The target is a protein from Pseudomonadota known as phage tail assembly chaperone protein, E, or 41 or 14, and the sequence here may be a single domain of it.

Target sequence: MSNETDNVITLENPITRGEQSITVITLMKPNAGTLRGVSLAAVANAEVDALIKVLPRITSPSLTEQEVSALDLVDMVALAGKVVGFLSPASAR

The starting design, an 84-residue minibinder: MTEEEAEKIIKAAKKLAKKIEATPRMKRVGNELIPVFRFRDGKYDGAVNLISKKGIFELVVLSENKKIKKIIKEEMEEVVKELN

Predicted complex (target, then binder):
């Protein structure tokens, strides 16, 4: 509720969709269904294959797996940080 | 994070970058600083993000190269211990 700024990532390398450019990604807190079919340990360890599956489910605008796999490493690790943070009770701050 | 914590992260990233002959970059994302490393072996990079949980820091490391990912994780782990 009060963490909107903490859940927003500005991409260093925007994603292009035709004439549109996605620059700002908002991450939503995952629930158990979000992790369906994905190893929790793999997500917690920031494994790329796991992140490619999870990020489409929790990003707004919703990214495709191909867009996630094409992200610049700086942008990918920023998103990964938010995902890992959501999985930890301590991330509540 | 505090400015002092950010400075420790920057120092560690620069030190690690010298060891792996990478070029460090620091990017601010919200309250986080993200050091990015580029390796000499083509275009593979490493990146590390230090996230905060209840005032406790955790390391998130990405690299397409498993060997480089391990090196970054091991070297940056000491910074995490100092911050915690």
């Amino acid at each position: 509720m009060s963490n909107e700024t903490d859940n927003v990532i500005t991409l260093e390398n925007p994603i292009t969709r035709g004439e549109q450019s996605i620059t700002v990604i908002t991450l939503m807190k995952p629930n158990a269904g979000t992790l369906r079919g994905v190893s929790l340990a793999a997500v917690a360890n920031a494994e790329v294959d796991a992140l490619i599956k999870v990020l489409p489910r929790i990003t707004s605008p919703s990214l495709t797996e191909q867009e996630v796999s094409a992200l610049d490493l700086v942008d990918m690790v920023a998103l990964a940080g938010k995902v890992v943070g959501f999985l930890s009770p301590a991330s509540a701050r | 994070m505090t400015e002092e914590e950010a400075e420790k992260i920057i120092k560690a990233a620069k030190k690690l970058a010298k060891k792996i002959e990478a070029t460090p970059r620091m990017k601010r994302v919200g309250n986080e600083l993200i050091p990015v490393f580029r390796f000499r072996d083509g275009k593979y990079d490493g990146a590390v993000n230090l996230i905060s949980k209840k005032g406790i820091f955790e390391l998130v490391v990405l690299s397409e190269n498993k060997k480089i990912k391990k090196i970054i994780k091991e070297e940056m782990e000491e910074v995490v211990k100092e911050l915690n």

The binder lays a four-stranded sheet against a largely hydrophobic target helix. In the middle, binder residues I34, A47, N49 and L62 surround target V77, with N49 also hydrogen bonding to its backbone. On one side, binder K27 and V36 meet target V74; on the other, binder I51 and V60 cover target A80, G81 and V84.

All structures and binding outcomes here are computed, with nothing measured in a lab. Each variant is built on the best design so far, the incumbent, and compared with it.

## Variant 1: L62V

Would L62V help or hurt the interaction with the target?

Prediction: It helps. On strand 4, leucine touches target A46, L73, M76 and V77, while valine keeps only M76 and V77. Valine's preference for strands may outweigh its shorter reach. L62V is carried forward.

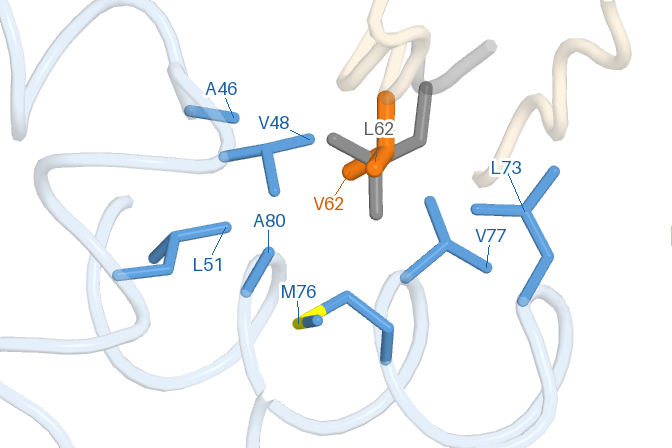
L62V beside target L73, M76 and V77, with the old side chain gray, the new one orange and target residues blue. The close-ups each come from a single predicted structure, whose polar contacts are dashed; the description keeps to bonds found in a majority of the models.

## Variant 2: Y44E

Does Y44E improve or worsen binding?

Prediction: It worsens it sharply. This loop tyrosine has no lasting target contact, yet with glutamate the binder cannot be placed reliably. The contacts offer no explanation, and the change is dropped.

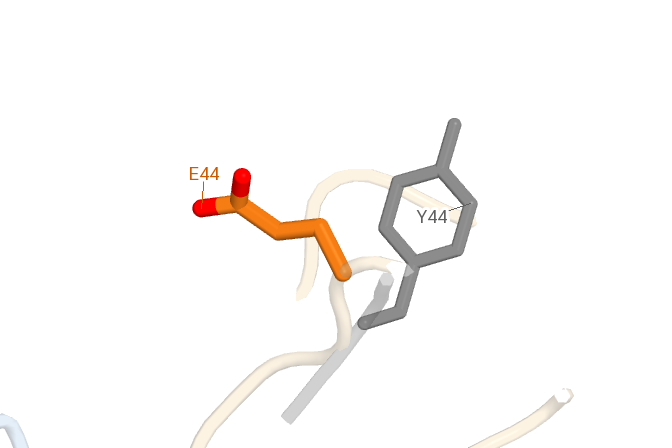
Y44E, with no target residue near enough to draw.

## Variant 3: R28M+N49R+K54R

How does R28M+N49R+K54R rate for binding?

Prediction: Very harmful, most likely, with no dependable docking. In the incumbent, R28 has no regular partner, K54 grazes target A90, and N49 rests on target V77 from strand 3. A long, charged arginine at that hydrophobic centre is a plausible culprit, though it is not tested alone. The incumbent stays.

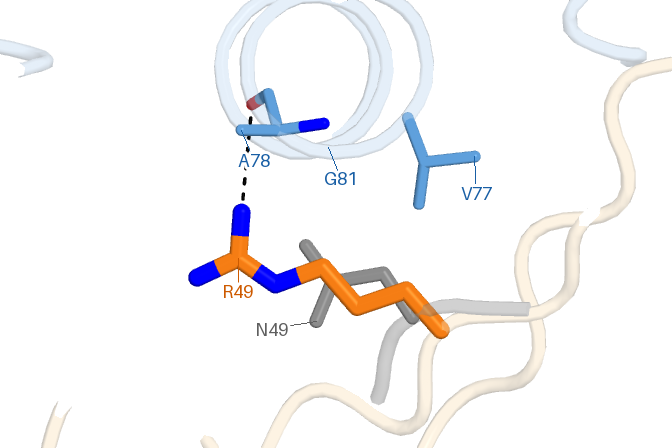
N49R near target V77, A78 and G81.

## Variant 4: V29I+E64Y+K81D

Is V29I+E64Y+K81D favourable or unfavourable for binding?

Prediction: Favourable. On strand 1, isoleucine settles against target V74 and A78, which valine only brushes. Loop residue E64 hardly reaches target V48, whereas tyrosine lies against V48 and L73 and hydrogen bonds to the target's S69 backbone. Binder position 81 stays out of contact. The added nonpolar packing may explain the gain, but no single change can claim it. All three are kept.

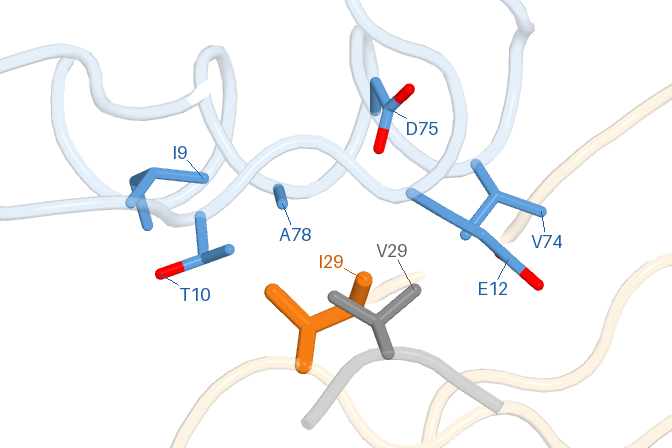
V29I near target I9, V74 and A78.

## Variant 5: A47S

Would A47S help or hurt the interaction?

Prediction: It hurts badly, leaving no convincing complex. The alanine on strand 3 nestles against target L73 and V77. Serine probably buries a hydroxyl there with no hydrogen-bond partner to replace water. Alanine stays.

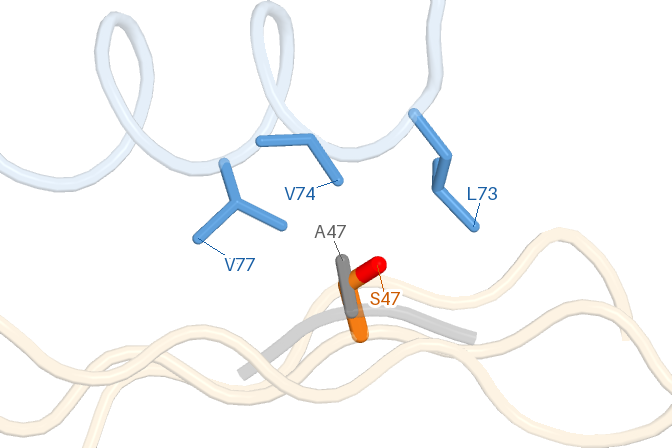
A47S facing target L73, V74 and V77.

## Variant 6: Y44E

On the present incumbent, does Y44E improve or worsen binding?

Prediction: It improves it. Where tyrosine has no partner, glutamate sits near target D72, a like charge that should repel it. Elsewhere, binder I34 gains target V74 and binder V62 trades target L73 for M76, while Y64 loses its hydrogen bond. None of this clearly explains the gain, but the contrast with variant 2 shows how much a change can depend on its background. Y44E is kept.

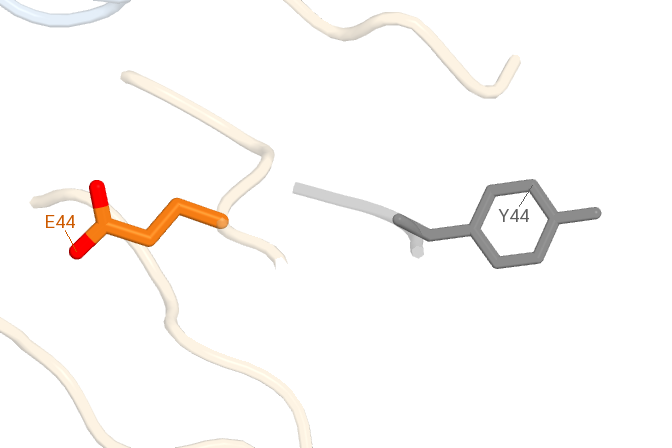
Y44E, with no target residue within drawing range.

## Variant 7: A47L+Y64F+K73N

How does A47L+Y64F+K73N rate as a modification?

Prediction: Severely harmful, most likely, with no trustworthy placement. Binder A47 fits against target L73 and V77, binder Y64 against target V48 and L73, and binder K73 skims target N45. Phenylalanine preserves the ring, so crowding by leucine is the stronger suspect. None is kept.

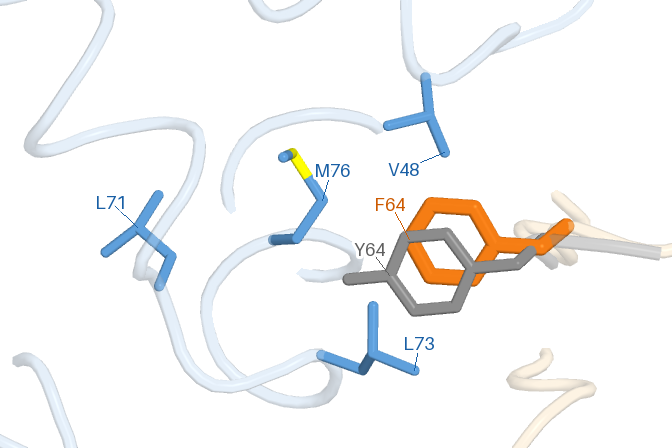
Y64F near target V48, L73 and M76.

## Variant 8: I51R+V60K

Is I51R+V60K favourable or unfavourable?

Prediction: Strongly unfavourable, and the binder finds no clear seat. I51 and V60, on strands 3 and 4, together cover target A80, G81 and V84. That patch offers no opposite charge, so burying arginine and lysine there is probably costly. The incumbent stands.

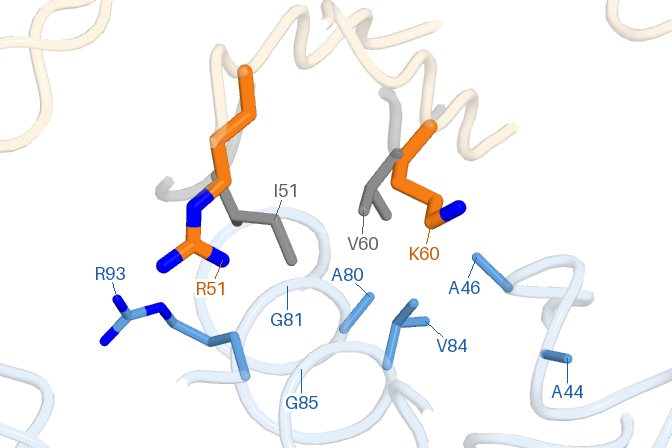
I51R and V60K by target A80, G81 and V84.

## Variant 9: I29E+V62I

Would I29E+V62I help or hurt?

Prediction: It hurts. Binder I29 leans on target I9, V74 and A78, while glutamate makes only glancing contacts. At binder position 62, isoleucine meets target M76 and V77 just as valine does. Lost packing at 29 seems the likelier cause, and both changes are dropped.

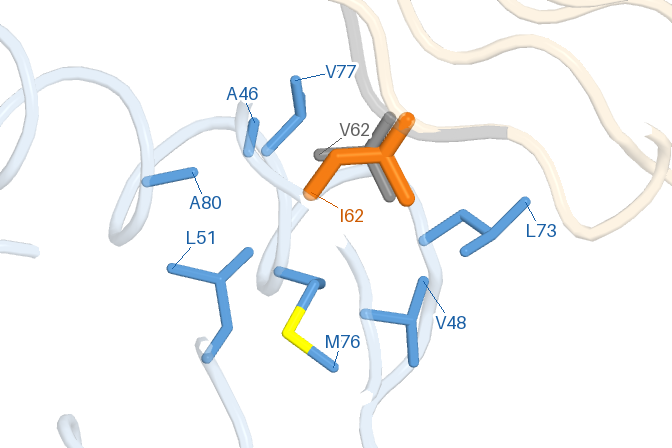
V62I beside target M76 and V77.

## Variant 10: P35A+V48S

Does P35A+V48S improve or worsen binding?

Prediction: It improves it. Before and after, binder position 35 is out of contact and position 48 just grazes target V77. Binder R25 gains a salt bridge to target D72 and binder V36 reaches target L73, while I29 and I51 lose some packing. Proline lacks the backbone hydrogen that sheets use, so replacing it might regularise strand 2, but that is conjecture. Both changes go forward.

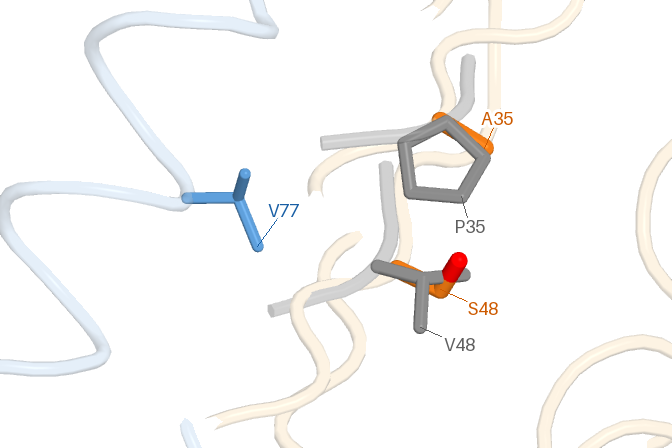
P35A and V48S with target V77.

## Variant 11: I10R

How does I10R rate for binding?

Prediction: Neutral, most likely. Neither isoleucine nor arginine engages the target from this spot on helix 1, which may be why such a different side chain is tolerated. The incumbent keeps I10.

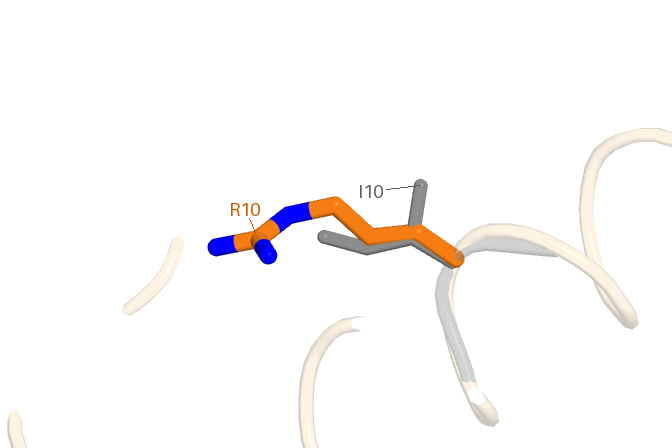
I10R, with no target residue close enough to show.

## Variant 12: K27E+I34L+N49F

Is K27E+I34L+N49F favourable or unfavourable?

Prediction: Highly unfavourable, with no credible bound arrangement. K27 on strand 1 forms a salt bridge with target E12, I34 on strand 2 spans target V74, V77 and A78, and binder N49 hydrogen bonds to the target's V77 backbone. Glutamate would repel E12, leucine alters the shape, and phenylalanine cannot supply that hydrogen bond. Any could contribute, and all are discarded.

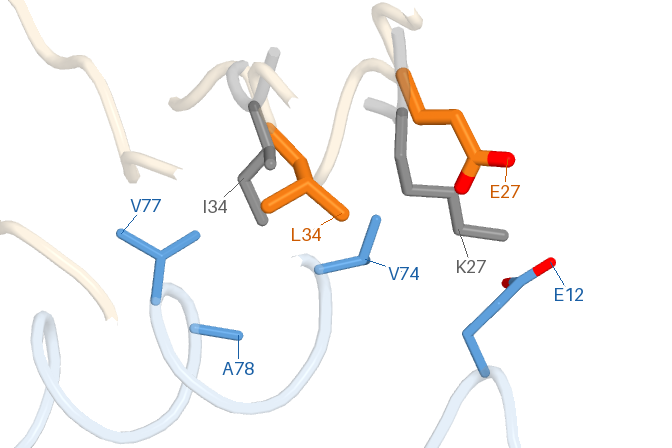
K27E and I34L near target E12, V74, V77 and A78.

## Variant 13: I34M+A47G+K66N

Would I34M+A47G+K66N help or hurt?

Prediction: It hurts a great deal. Methionine retains isoleucine's partners, and position 66 on helix 2 has none either way. Glycine, however, scarcely reaches target L73 and V77, suggesting that alanine's methyl group fills a space that matters. The incumbent holds.

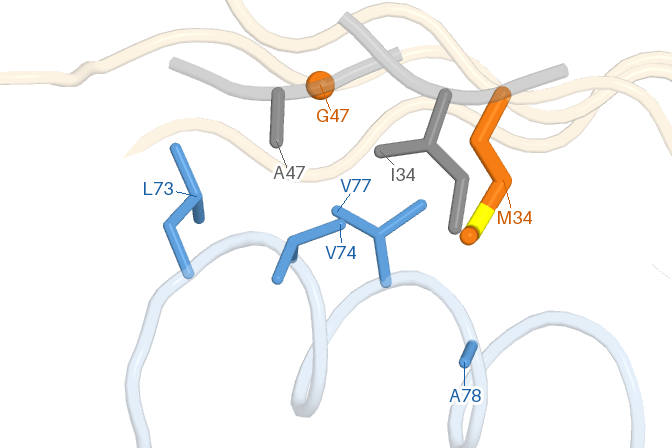
I34M and A47G along target L73, V74, V77 and A78.

## Variant 14: R25A

Does R25A improve or worsen binding?

Prediction: It worsens it. Arginine on strand 1 pairs with target D72, while alanine has no partner. Binder K27 and V36 also lose packing against target V74 and L73, respectively, so the salt bridge may help seat this edge of the sheet. R25 stays.

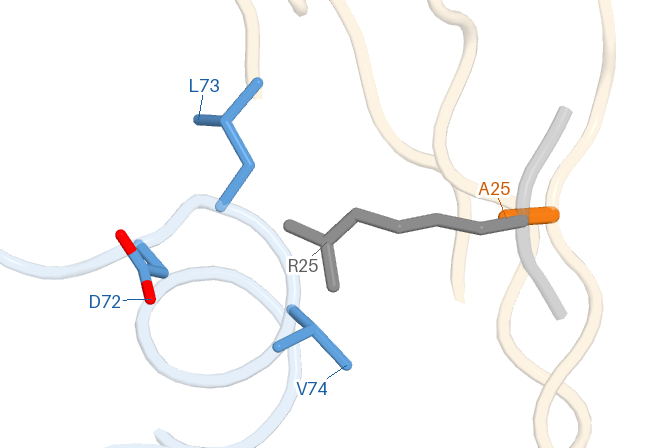
R25A near target D72, L73 and V74.

## Variant 15: T2S+K15R

How does T2S+K15R rate as a modification?

Prediction: Neutral, most likely. These are conservative swaps in the binder's opening loop and helix 1, without sustained target contact before or after. Neither is adopted.

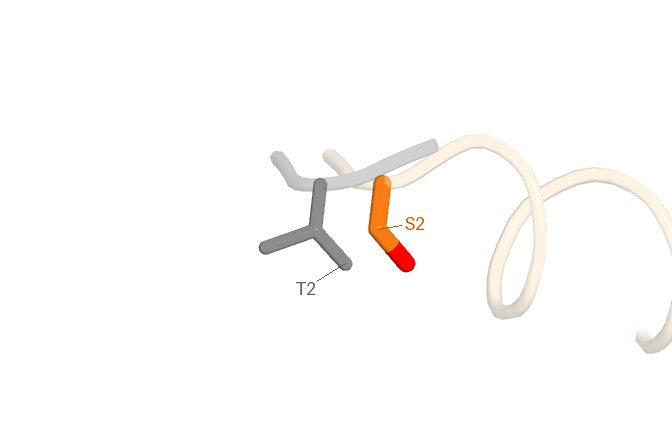
T2S, with no target residue near enough to appear.

## Variant 16: K54D

Is K54D favourable or unfavourable for binding?

Prediction: Neither; it looks neutral. The charge reverses, but neither side chain holds a target contact from this loop. The incumbent is unchanged.

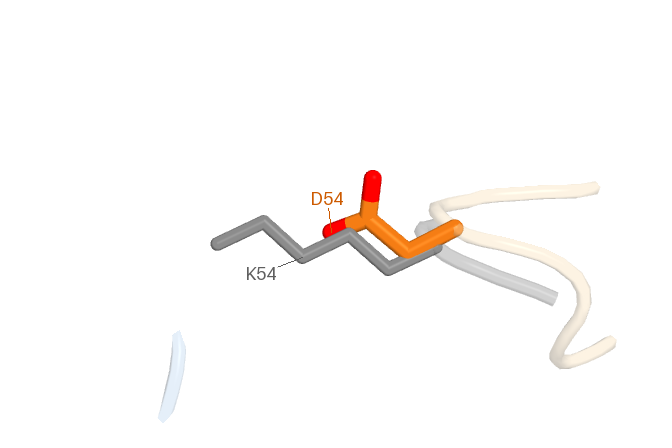
K54D, with no target residue in drawing range.

## Variant 17: E44S+S48V

Would E44S+S48V help or hurt?

Prediction: Neither, really. Serine removes the like charge beside target D72, and binder position 48 still only brushes target V77. Binder R38 now pairs with D72 and binder R25 switches to target E12, while K27 loses packing. These shifts may cancel out. The incumbent keeps E44 and S48.

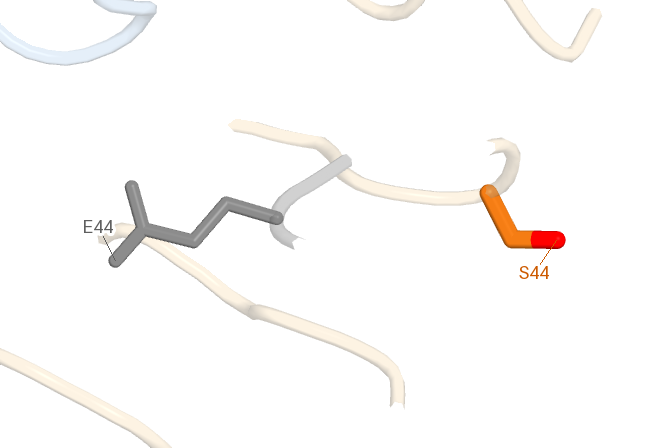
E44S, with no target residue close enough to draw.

## Variant 18: A47Y+K53L

Does A47Y+K53L improve or worsen binding?

Prediction: It worsens it greatly. Alanine's close fit against target L73 and V77 gives way to a faint touch on V77, and binder N49 and V62 lose packing too. Further along strand 3, leucine gives up lysine's marginal contact with target G85. The bulky tyrosine probably props the surfaces apart. Neither change is kept.

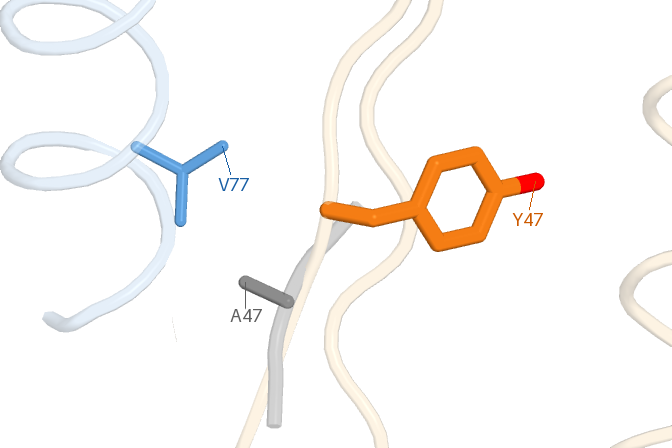
A47Y beside target V77.

## Variant 19: D45R+K54D

How does D45R+K54D rate for binding?

Prediction: Beneficial, most likely. Position 45 on strand 3 only skims target L73 with either side chain, and binder D54 gains a light touch on target R93. Binder R25 moves from target D72 to E12, and binder K69 gains a hydrogen bond to the target's A46 backbone. K54D alone looks neutral on this same incumbent, which points to D45R, by itself or in combination. A positive charge may suit the neighbourhood of target D72, though no direct contact shows it. Both changes are kept.

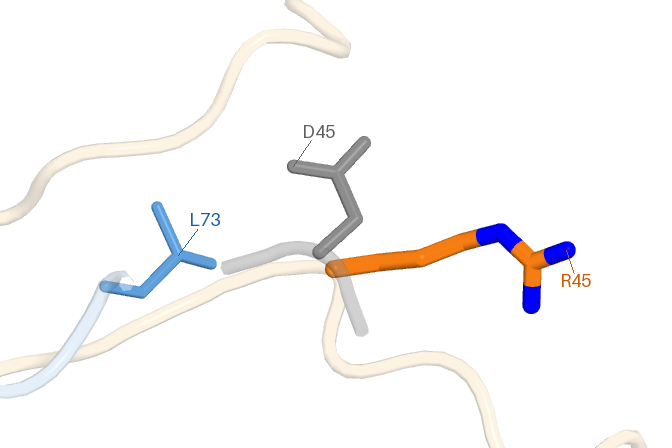
D45R near target L73.

## What this target wants

The best design overall is variant 19, which carries V29I+P35A+Y44E+D45R+V48S+K54D+L62V+E64Y+K81D. Its predicted binding is far better than the starting design's, and its interface is modelled with confidence.

Final sequence: MTEEEAEKIIKAAKKLAKKIEATPRMKRIGNELIAVFRFRDGKERGASNLISKDGIFELVVVSYNKKIKKIIKEEMEEVVDELN

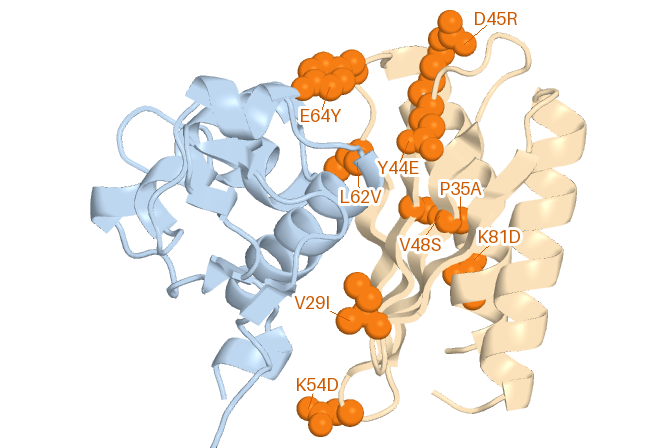
The final complex, with the target pale blue, the binder pale orange and side chains that differ from the start as orange spheres.

The predictions favour a close-fitting, nonpolar sheet face over the target helix from L73 to V84. At its centre, binder position 47 suits alanine: serine alone fares far worse, as does each combination containing glycine, leucine or tyrosine there. Around it, the binder's branched I34, V36, I51, V60 and V62 supply the packing, with valine preferred to leucine at 62. Binder N49 adds a hydrogen bond to the target's V77 backbone, and the aromatic Y64 extends the interface to target V48 and S69.

Charged side chains do best at the rim. There, binder R25 and K27 pair with target E12, binder E32 pairs with target K82, binder E58 hydrogen bonds to target S88, and binder K69 reaches the backbone of target N45 and A46. Positions with little direct contact, such as the binder's 44 and 45, can still matter and are best judged afresh in each background.

The predictions argue against trimming R25 or changing the size or polarity of A47. Less certainly, since these changes come in groups, they also warn against reversing the charge of K27 or placing charges at binder positions 29, 49, 51 and 60, which face nonpolar target surface.